# Designing a nanobody against a gammaproteobacterial regulatory protein

The target, a regulatory protein from Gammaproteobacteria: MENLKHIIDSLGAAKVADLCGLSVRAVYKWRTSNSLPRTEYTGETRYSEILSQALEGSVSAEEIRHFSKPIKSGSAIIA

The starting nanobody, numbered sequentially along its chain: DVQLVESGGGLVQPGGSLRLSCAASESISKFLLMAWYRQGPGEQRELVAVIFRNGNTLYADSVKGRFTISRDNAKNMVYLLMSNLRPEDTAVYYCNRGRYSPWGQGTQVTVSS

Structure prediction before any mutation:
């Protein structure tokens, strides 16, 4: 599933980097891995909220985190 | 504000197909994206599919492989082709350019034997 990659490509990696206060290289790592950094899932960062606002709320922050995290433990998974 | 009119819903048997249409009052080519959402009885409105201006798409896990979002910029139309429909797809379907814009009336899809 490449949902995060498509979000980044549609907004533009440079714009995402600017909005998040990161290097473009860091954003390309997200794009390649199709995942956000671990800090997003611990609640230390709010990149998913920034992305959601840039998408005019079309994808919620919760949906972005869901699409971007590989399921390992079986927790909180959709039907 | 853009006005959006959804149509194409109806009653269909499990395994059936429908194509939903969304007519927009403005050119959709200037929007970053268009999306379909749905809301089942007693449920929150959920994302179904997105089509971005660059042509990329995004689907909810529950519909991936069964639904296809597309658009026709010349006609200001967005479509949702739904195949292999299931009872859990029963909902009112809405199109929008994002959750912050006003919602249309939606179109009811009912999947029942």
């Amino acid at each position: 599933m490449e949902n995060l990659k498509h979000i980044i490509d549609s907004l533009g990696a440079a714009k995402v980097a600017d909005l998040c206060g990161l290097s473009v290289r860091a954003v390309y790592k997200w794009r390649t891995s199709n995942s956000l950094p671990r800090t997003e899932y611990t609640g230390e960062t709010r990149y998913s909220e920034i992305l959601s606002q840039a998408l005019e709320g079309s994808v919620s922050a919760e949906e972005i985190r869901h699409f971007s995290k590989p399921i390992k433990s079986g927790s909180a998974i959709i039907a | 504000d853009v006005q959006l009119v959804e149509s194409g819903g109806g009653l269909v048997q499990p395994g059936g197909s429908l194509r939903l249409s969304c007519a927009a009052s403005e050119s959709i080519s200037k929007f970053l994206l268009m999306a379909w959402y749905r809301q089942g009885p007693g449920e929150q409105r959920e994302l179904v599919a997105v089509i971005f201006r660059n042509g990329n798409t995004l689907y909810a896990d529950s519909v991936k492989g069964r639904f296809t979002i597309s658009r026709d910029n010349a006609k200001n139309m967005v479509y949702l082709l739904m195949s292999n429909l299931r009872p859990e797809d029963t909902a009112v379907y809405y199109c929008n350019r994002g959750r912050y814009s006003p919602w249309g009336q939606g179109t009811q899809v009912t999947v029942s034997s």

All structures and outcomes here are model predictions, untested by experiment.

## CDR2 and the target's N-terminal helix

Trial 1. The starting nanobody is the first template. Its F52 rests against target H6, I7 and S10, and its N56 touches H6. What do F52S and N56D do together?

Prediction: The modelled interaction gets much weaker, so both are dropped. No reliable pose emerges. Losing a large ring or adding a charge could be responsible.

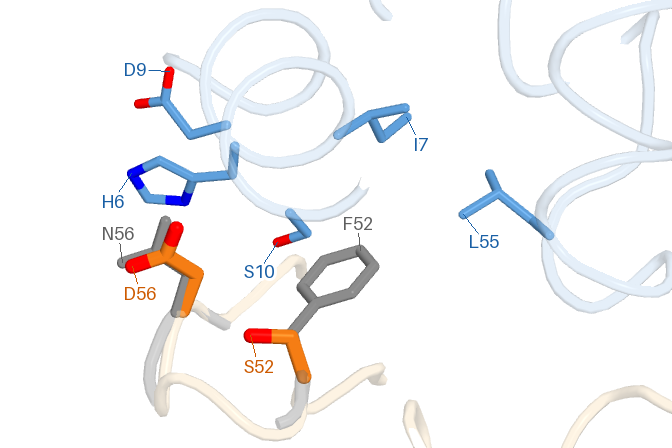
F52S and N56D, laid onto the template's pose near target H6, I7 and S10, with old side chains gray, new ones orange and target residues blue. Only one of the repeated predictions is pictured each time, with dashes for its possible hydrogen bonds; the description keeps to bonds found in a majority of the models.

Trial 2. Binder L58 lies against target N3, I7 and F67. How does L58F fare there?

Prediction: Predicted affinity falls sharply, and leucine stays. The model cannot place this variant with confidence. Phenylalanine is also hydrophobic, but its rigid ring may be the wrong shape.

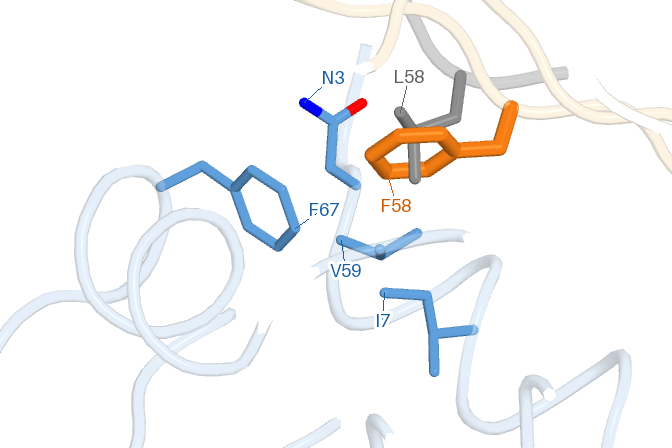
L58F beside target N3, I7, V59 and F67.

Trial 3. What happens with F52S alone, which removes the ring lying on target H6, I7 and S10?

Prediction: Predicted binding is greatly reduced, with no dependable pose, and F52 remains. Small, polar serine probably cannot cover this helix face. That loss could account for trial 1, leaving the effect of N56D unknown.

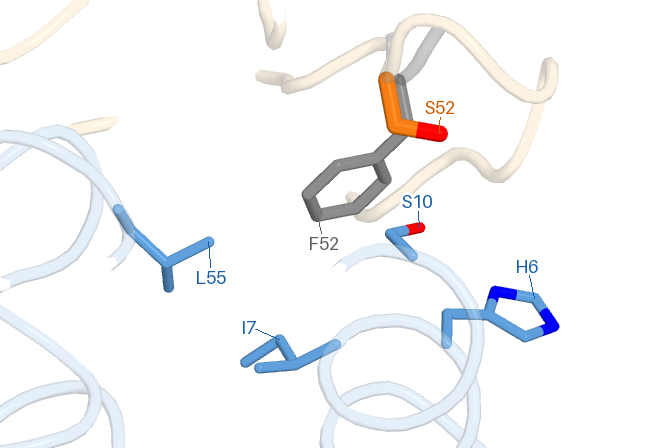
F52S, laid onto the template's pose near target H6, I7, S10 and L55.

## The loops around target S10 and E56

Trial 4. Binder N54 hydrogen-bonds to target S10, while G98 in CDR3 only grazes target E56 and S58. What follows from N54D with G98S?

Prediction: The variant is predicted to bind more tightly and becomes the template. D54 keeps the hydrogen bond and also packs against S10, binder N56 gains a bond to S10, and S98 settles against target E56. Binder Y37 loses its packing on target S58, and R99 its backbone bond to E56. Aspartate may be a better acceptor for the S10 hydroxyl, and serine may steady CDR3, but their contributions cannot be separated.

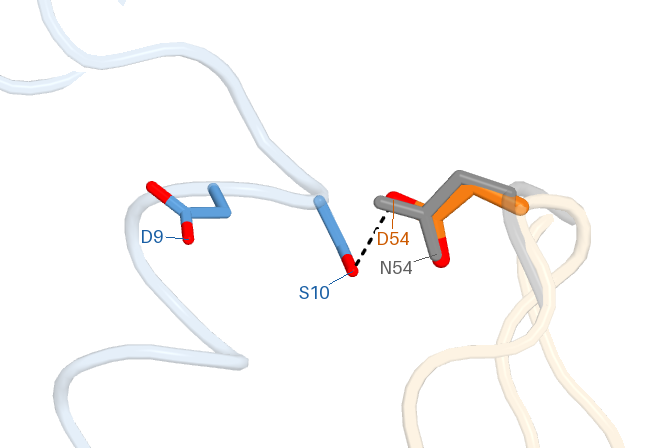
N54D beside target D9 and S10.

Trial 5. Binder F52 now touches target I7, S10 and L55. What is the effect of adding a hydroxyl through F52Y?

Prediction: The substitution is predicted to weaken binding greatly and is discarded. No convincing pose is found. The largely nonpolar site may offer the hydroxyl neither room nor a partner.

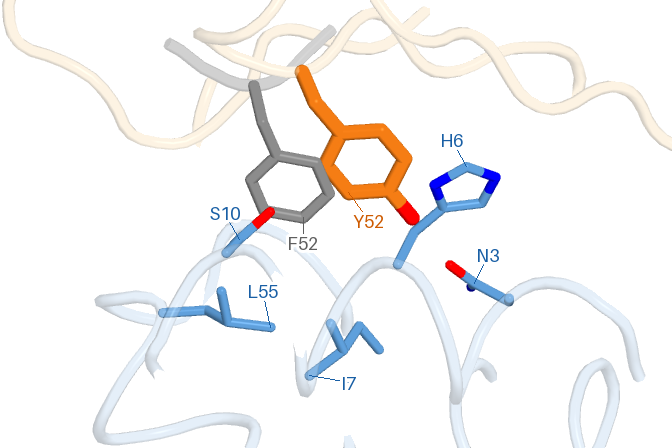
F52Y among target H6, I7, S10 and L55.

Trial 6. The backbone of binder Y59 hydrogen-bonds to target N3, and S98 touches target E56. What about Y59P with S98A?

Prediction: Predicted affinity drops steeply, the pose becomes uncertain, and the template stands. Proline restricts the backbone and lacks an amide hydrogen, while alanine lacks serine's hydroxyl. Either change could matter.

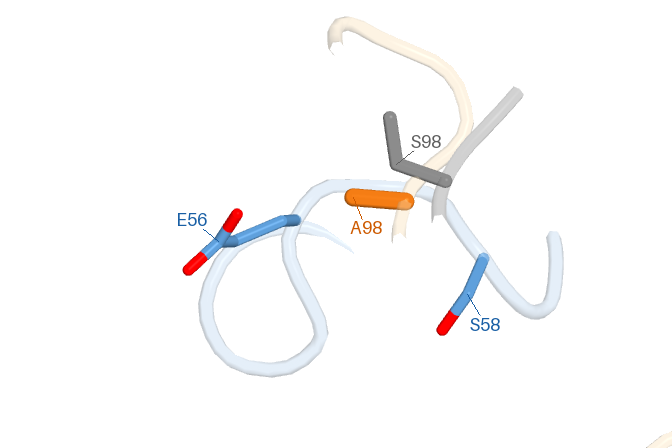
S98A near target E56 and S58.

Trial 7. In CDR1, L32 leans on target L55, while binder Y59 makes its backbone bond to N3. How do the β-branched substitutions L32V and Y59I compare?

Prediction: The modelled interaction gets weaker, and neither is kept. V32 only brushes target S10, and I59 makes no lasting contact. Some packing appears elsewhere, but D54 lets go of S10 and F52 trades L55 for H6. Valine may be too short to reach L55, though its share of the effect is unknown.

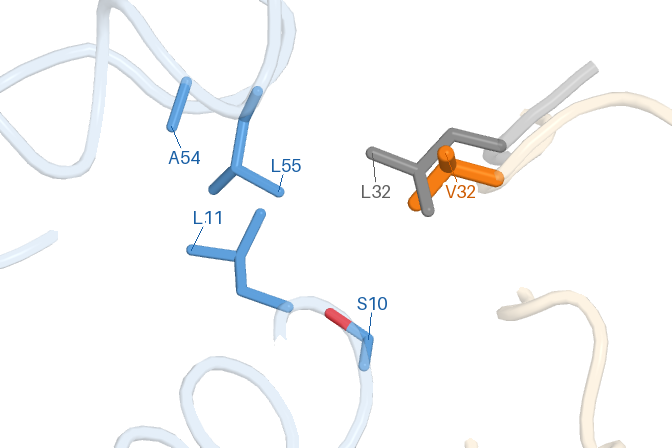
L32V near target S10, L11 and L55.

Trial 8. Binder N56 touches target H6 and hydrogen-bonds to S10. What does the shorter side chain of N56S do?

Prediction: This variant is predicted to bind more weakly, so asparagine stays. Serine still touches H6 but makes no bond to S10. D54 loses its own bond there, and L32 and F52 leave target L55, despite gains elsewhere. The longer amide probably helps organize the bonding around S10.

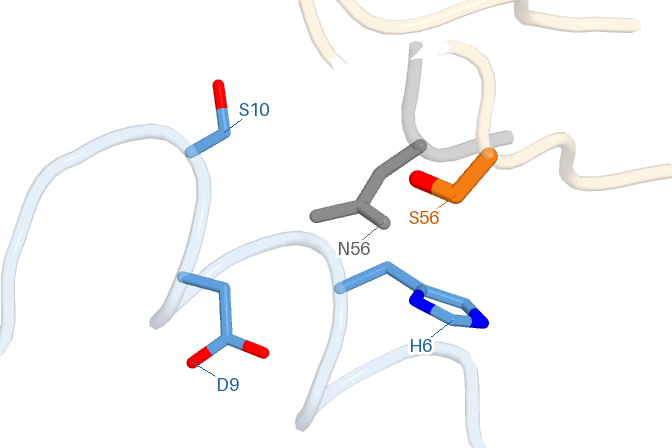
N56S beside target H6, D9 and S10.

Trial 9. Binder L58 contacts target N3 and I7, and S98 contacts target E56. What comes of L58N with S98D?

Prediction: Predicted binding is much reduced, and both are set aside. The model finds no trustworthy pose. A polar amide beside I7 and a negative charge beside E56 are both plausible causes.

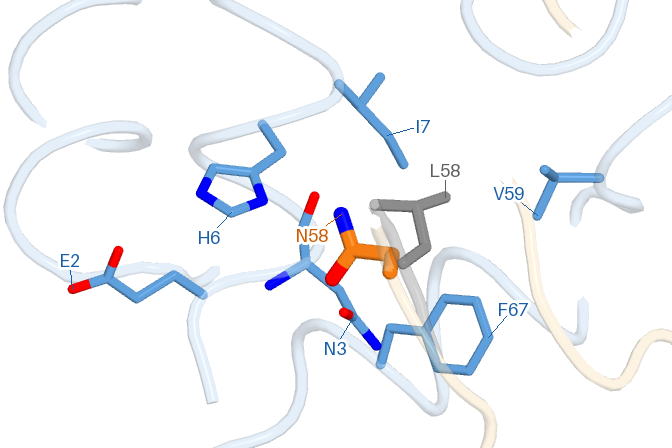
L58N, laid onto the template's pose near target N3, I7 and F67.

## Along CDR2, with its CDR1 neighbours

Trial 10. L58I changes only the branching of the binder side chain that meets target N3 and I7. How does the interface respond?

Prediction: Predicted affinity rises, and I58 joins D54 and S98 in the template. Isoleucine keeps both contacts and reaches target F67, which leucine touched in the starting design. Binder Y37 also regains its packing on target S58. The new branching probably fits this hydrophobic patch more closely.

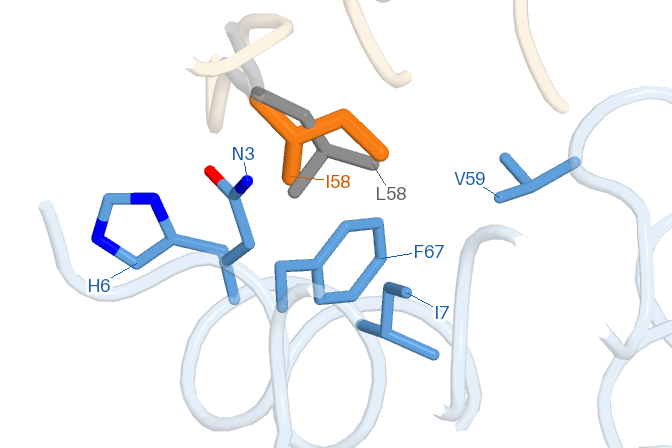
L58I among target N3, I7, V59 and F67.

Trial 11. Binder D54 both touches and hydrogen-bonds to target S10. What happens when D54A removes its carboxylate?

Prediction: The modelled interaction gets far weaker, so D54 is retained. Alanine makes no steady contact. Binder N56 and I58 gain contacts with target H6, but T57 loses its backbone bond to that residue. The bond to S10 probably helps hold CDR2 in position.

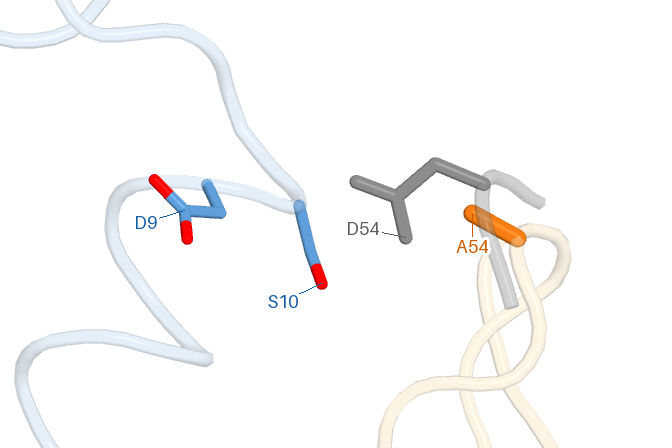
D54A near target D9 and S10.

Trial 12. With binder L32 on target L55 and D54 bonded to S10, what do L32R and D54R bring?

Prediction: Together they are predicted to weaken binding, and the template is unchanged. R32 bonds to the backbone of target S10 and touches L11, but R54 finds no steady partner. Binder N56 and T57 lose their bonds to S10 and H6. The decline is milder than with D54A, perhaps because R32 partly compensates, although neither arginine is tested alone.

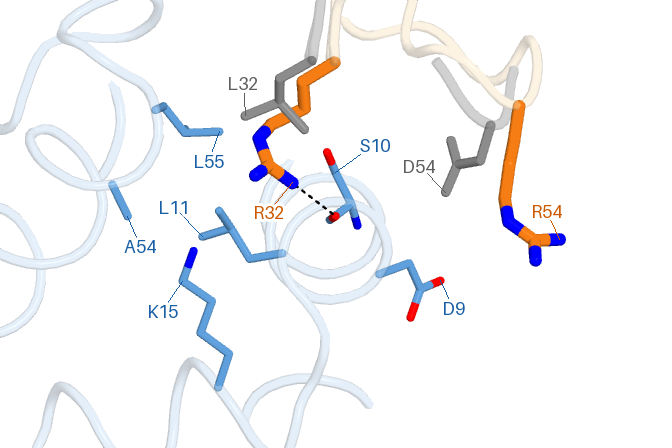
L32R and D54R near target D9, S10, L11 and L55.

Trial 13. Binder N56 touches target H6 and bonds to S10, while Y59 rests on target M1 and bonds to N3 through its backbone. How do N56G and Y59F fare?

Prediction: Predicted affinity falls a long way, and neither is carried forward. G56 hardly reaches H6, F59 only skims target F67, and D54 loses its bond to S10. This resembles the disruption seen with N56S, but the missing tyrosine hydroxyl may also contribute.

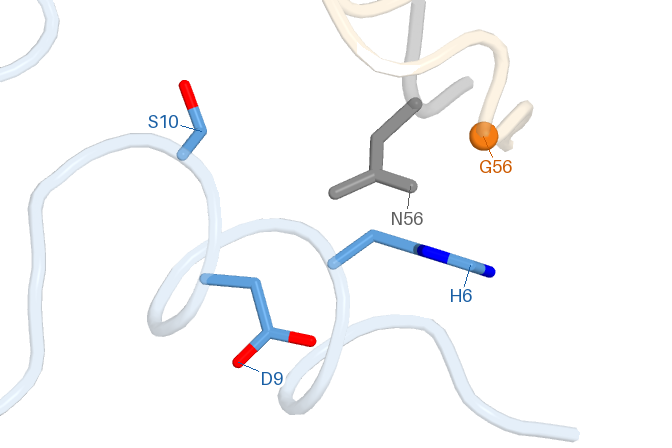
N56G near target H6, D9 and S10.

## The C-terminal end of CDR2 and target N3

Trial 14. What does Y59N do by itself, replacing the binder residue that touches target M1 and makes a backbone bond to N3?

Prediction: Predicted binding is reduced, so tyrosine stays. N59 makes only glancing contact with N3, and binder Y37, L47 and F52 each lose an interaction. Every posed replacement at 59 lacks the bond to N3, suggesting that tyrosine helps position its own backbone.

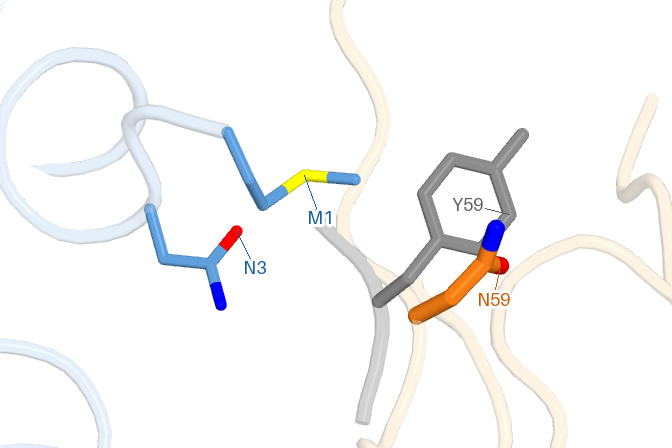
Y59N beside target M1 and N3.

Trial 15. Binder L33 touches target S58, and binder I58 meets target N3, I7 and F67. What results from the larger rings of L33F and I58W?

Prediction: The variant is predicted to bind far more weakly and is dropped. No credible pose emerges. Crowding is a likely cause, though it could arise at either position.

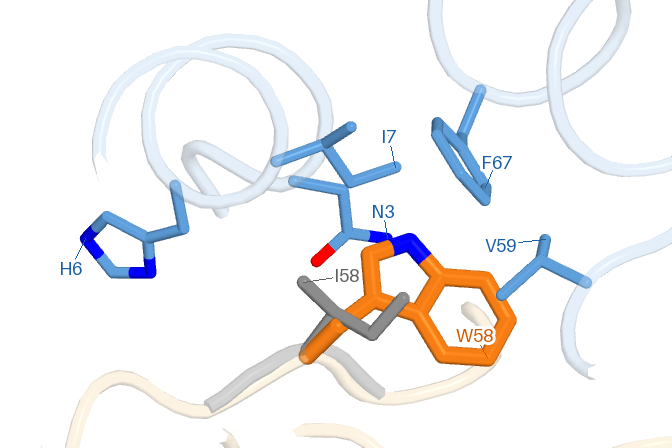
I58W, laid onto the template's pose near target N3, I7, V59 and F67.

Trial 16. How does I58F alone compare with isoleucine against target N3, I7 and F67?

Prediction: The modelled interaction gets much weaker, and I58 remains. The ring keeps all three contacts and adds target V59, but binder D54 loses its hold on S10 and F52 leaves L55. The extra bulk may displace the rest of CDR2, so more local contact need not mean a better fit.

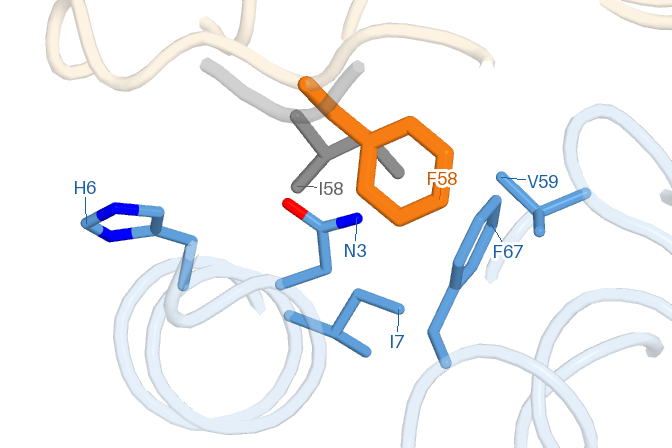
I58F among target N3, I7, V59 and F67.

## The whole interface

The best design, from trial 10, carries N54D, L58I and G98S and is predicted to bind much more tightly than the start, in a confidently modelled pose: DVQLVESGGGLVQPGGSLRLSCAASESISKFLLMAWYRQGPGEQRELVAVIFRDGNTIYADSVKGRFTISRDNAKNMVYLLMSNLRPEDTAVYYCNRSRYSPWGQGTQVTVSS

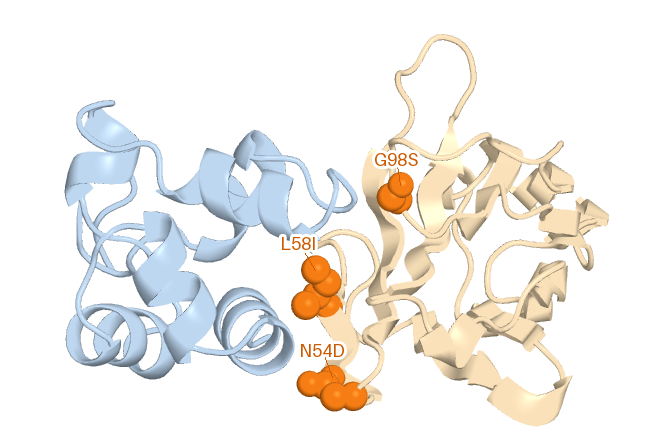
The final complex, with the target pale blue, the binder pale orange and the side chains that differ from the start as orange spheres.

The predictions favor a closely fitted CDR2. Its hydrophobic core calls for phenylalanine at binder 52, against target I7, S10 and L55, and a branched aliphatic side chain at 58, preferably isoleucine, against N3, I7 and F67. Target S10 is best served by hydrogen bonds from D54 and N56, and target M1 and N3 by tyrosine at 59.

In CDR3, the favored design places S98 against target E56 and forms salt bridges from R97 to E56 and from R99 to target E63. Neither arginine is varied here, so their importance is inferred from contacts alone.

The predictions argue against serine or tyrosine at binder 52, aromatic rings at 58, replacing Y59, and side chains at 54 or 56 that give up the bonds to target S10.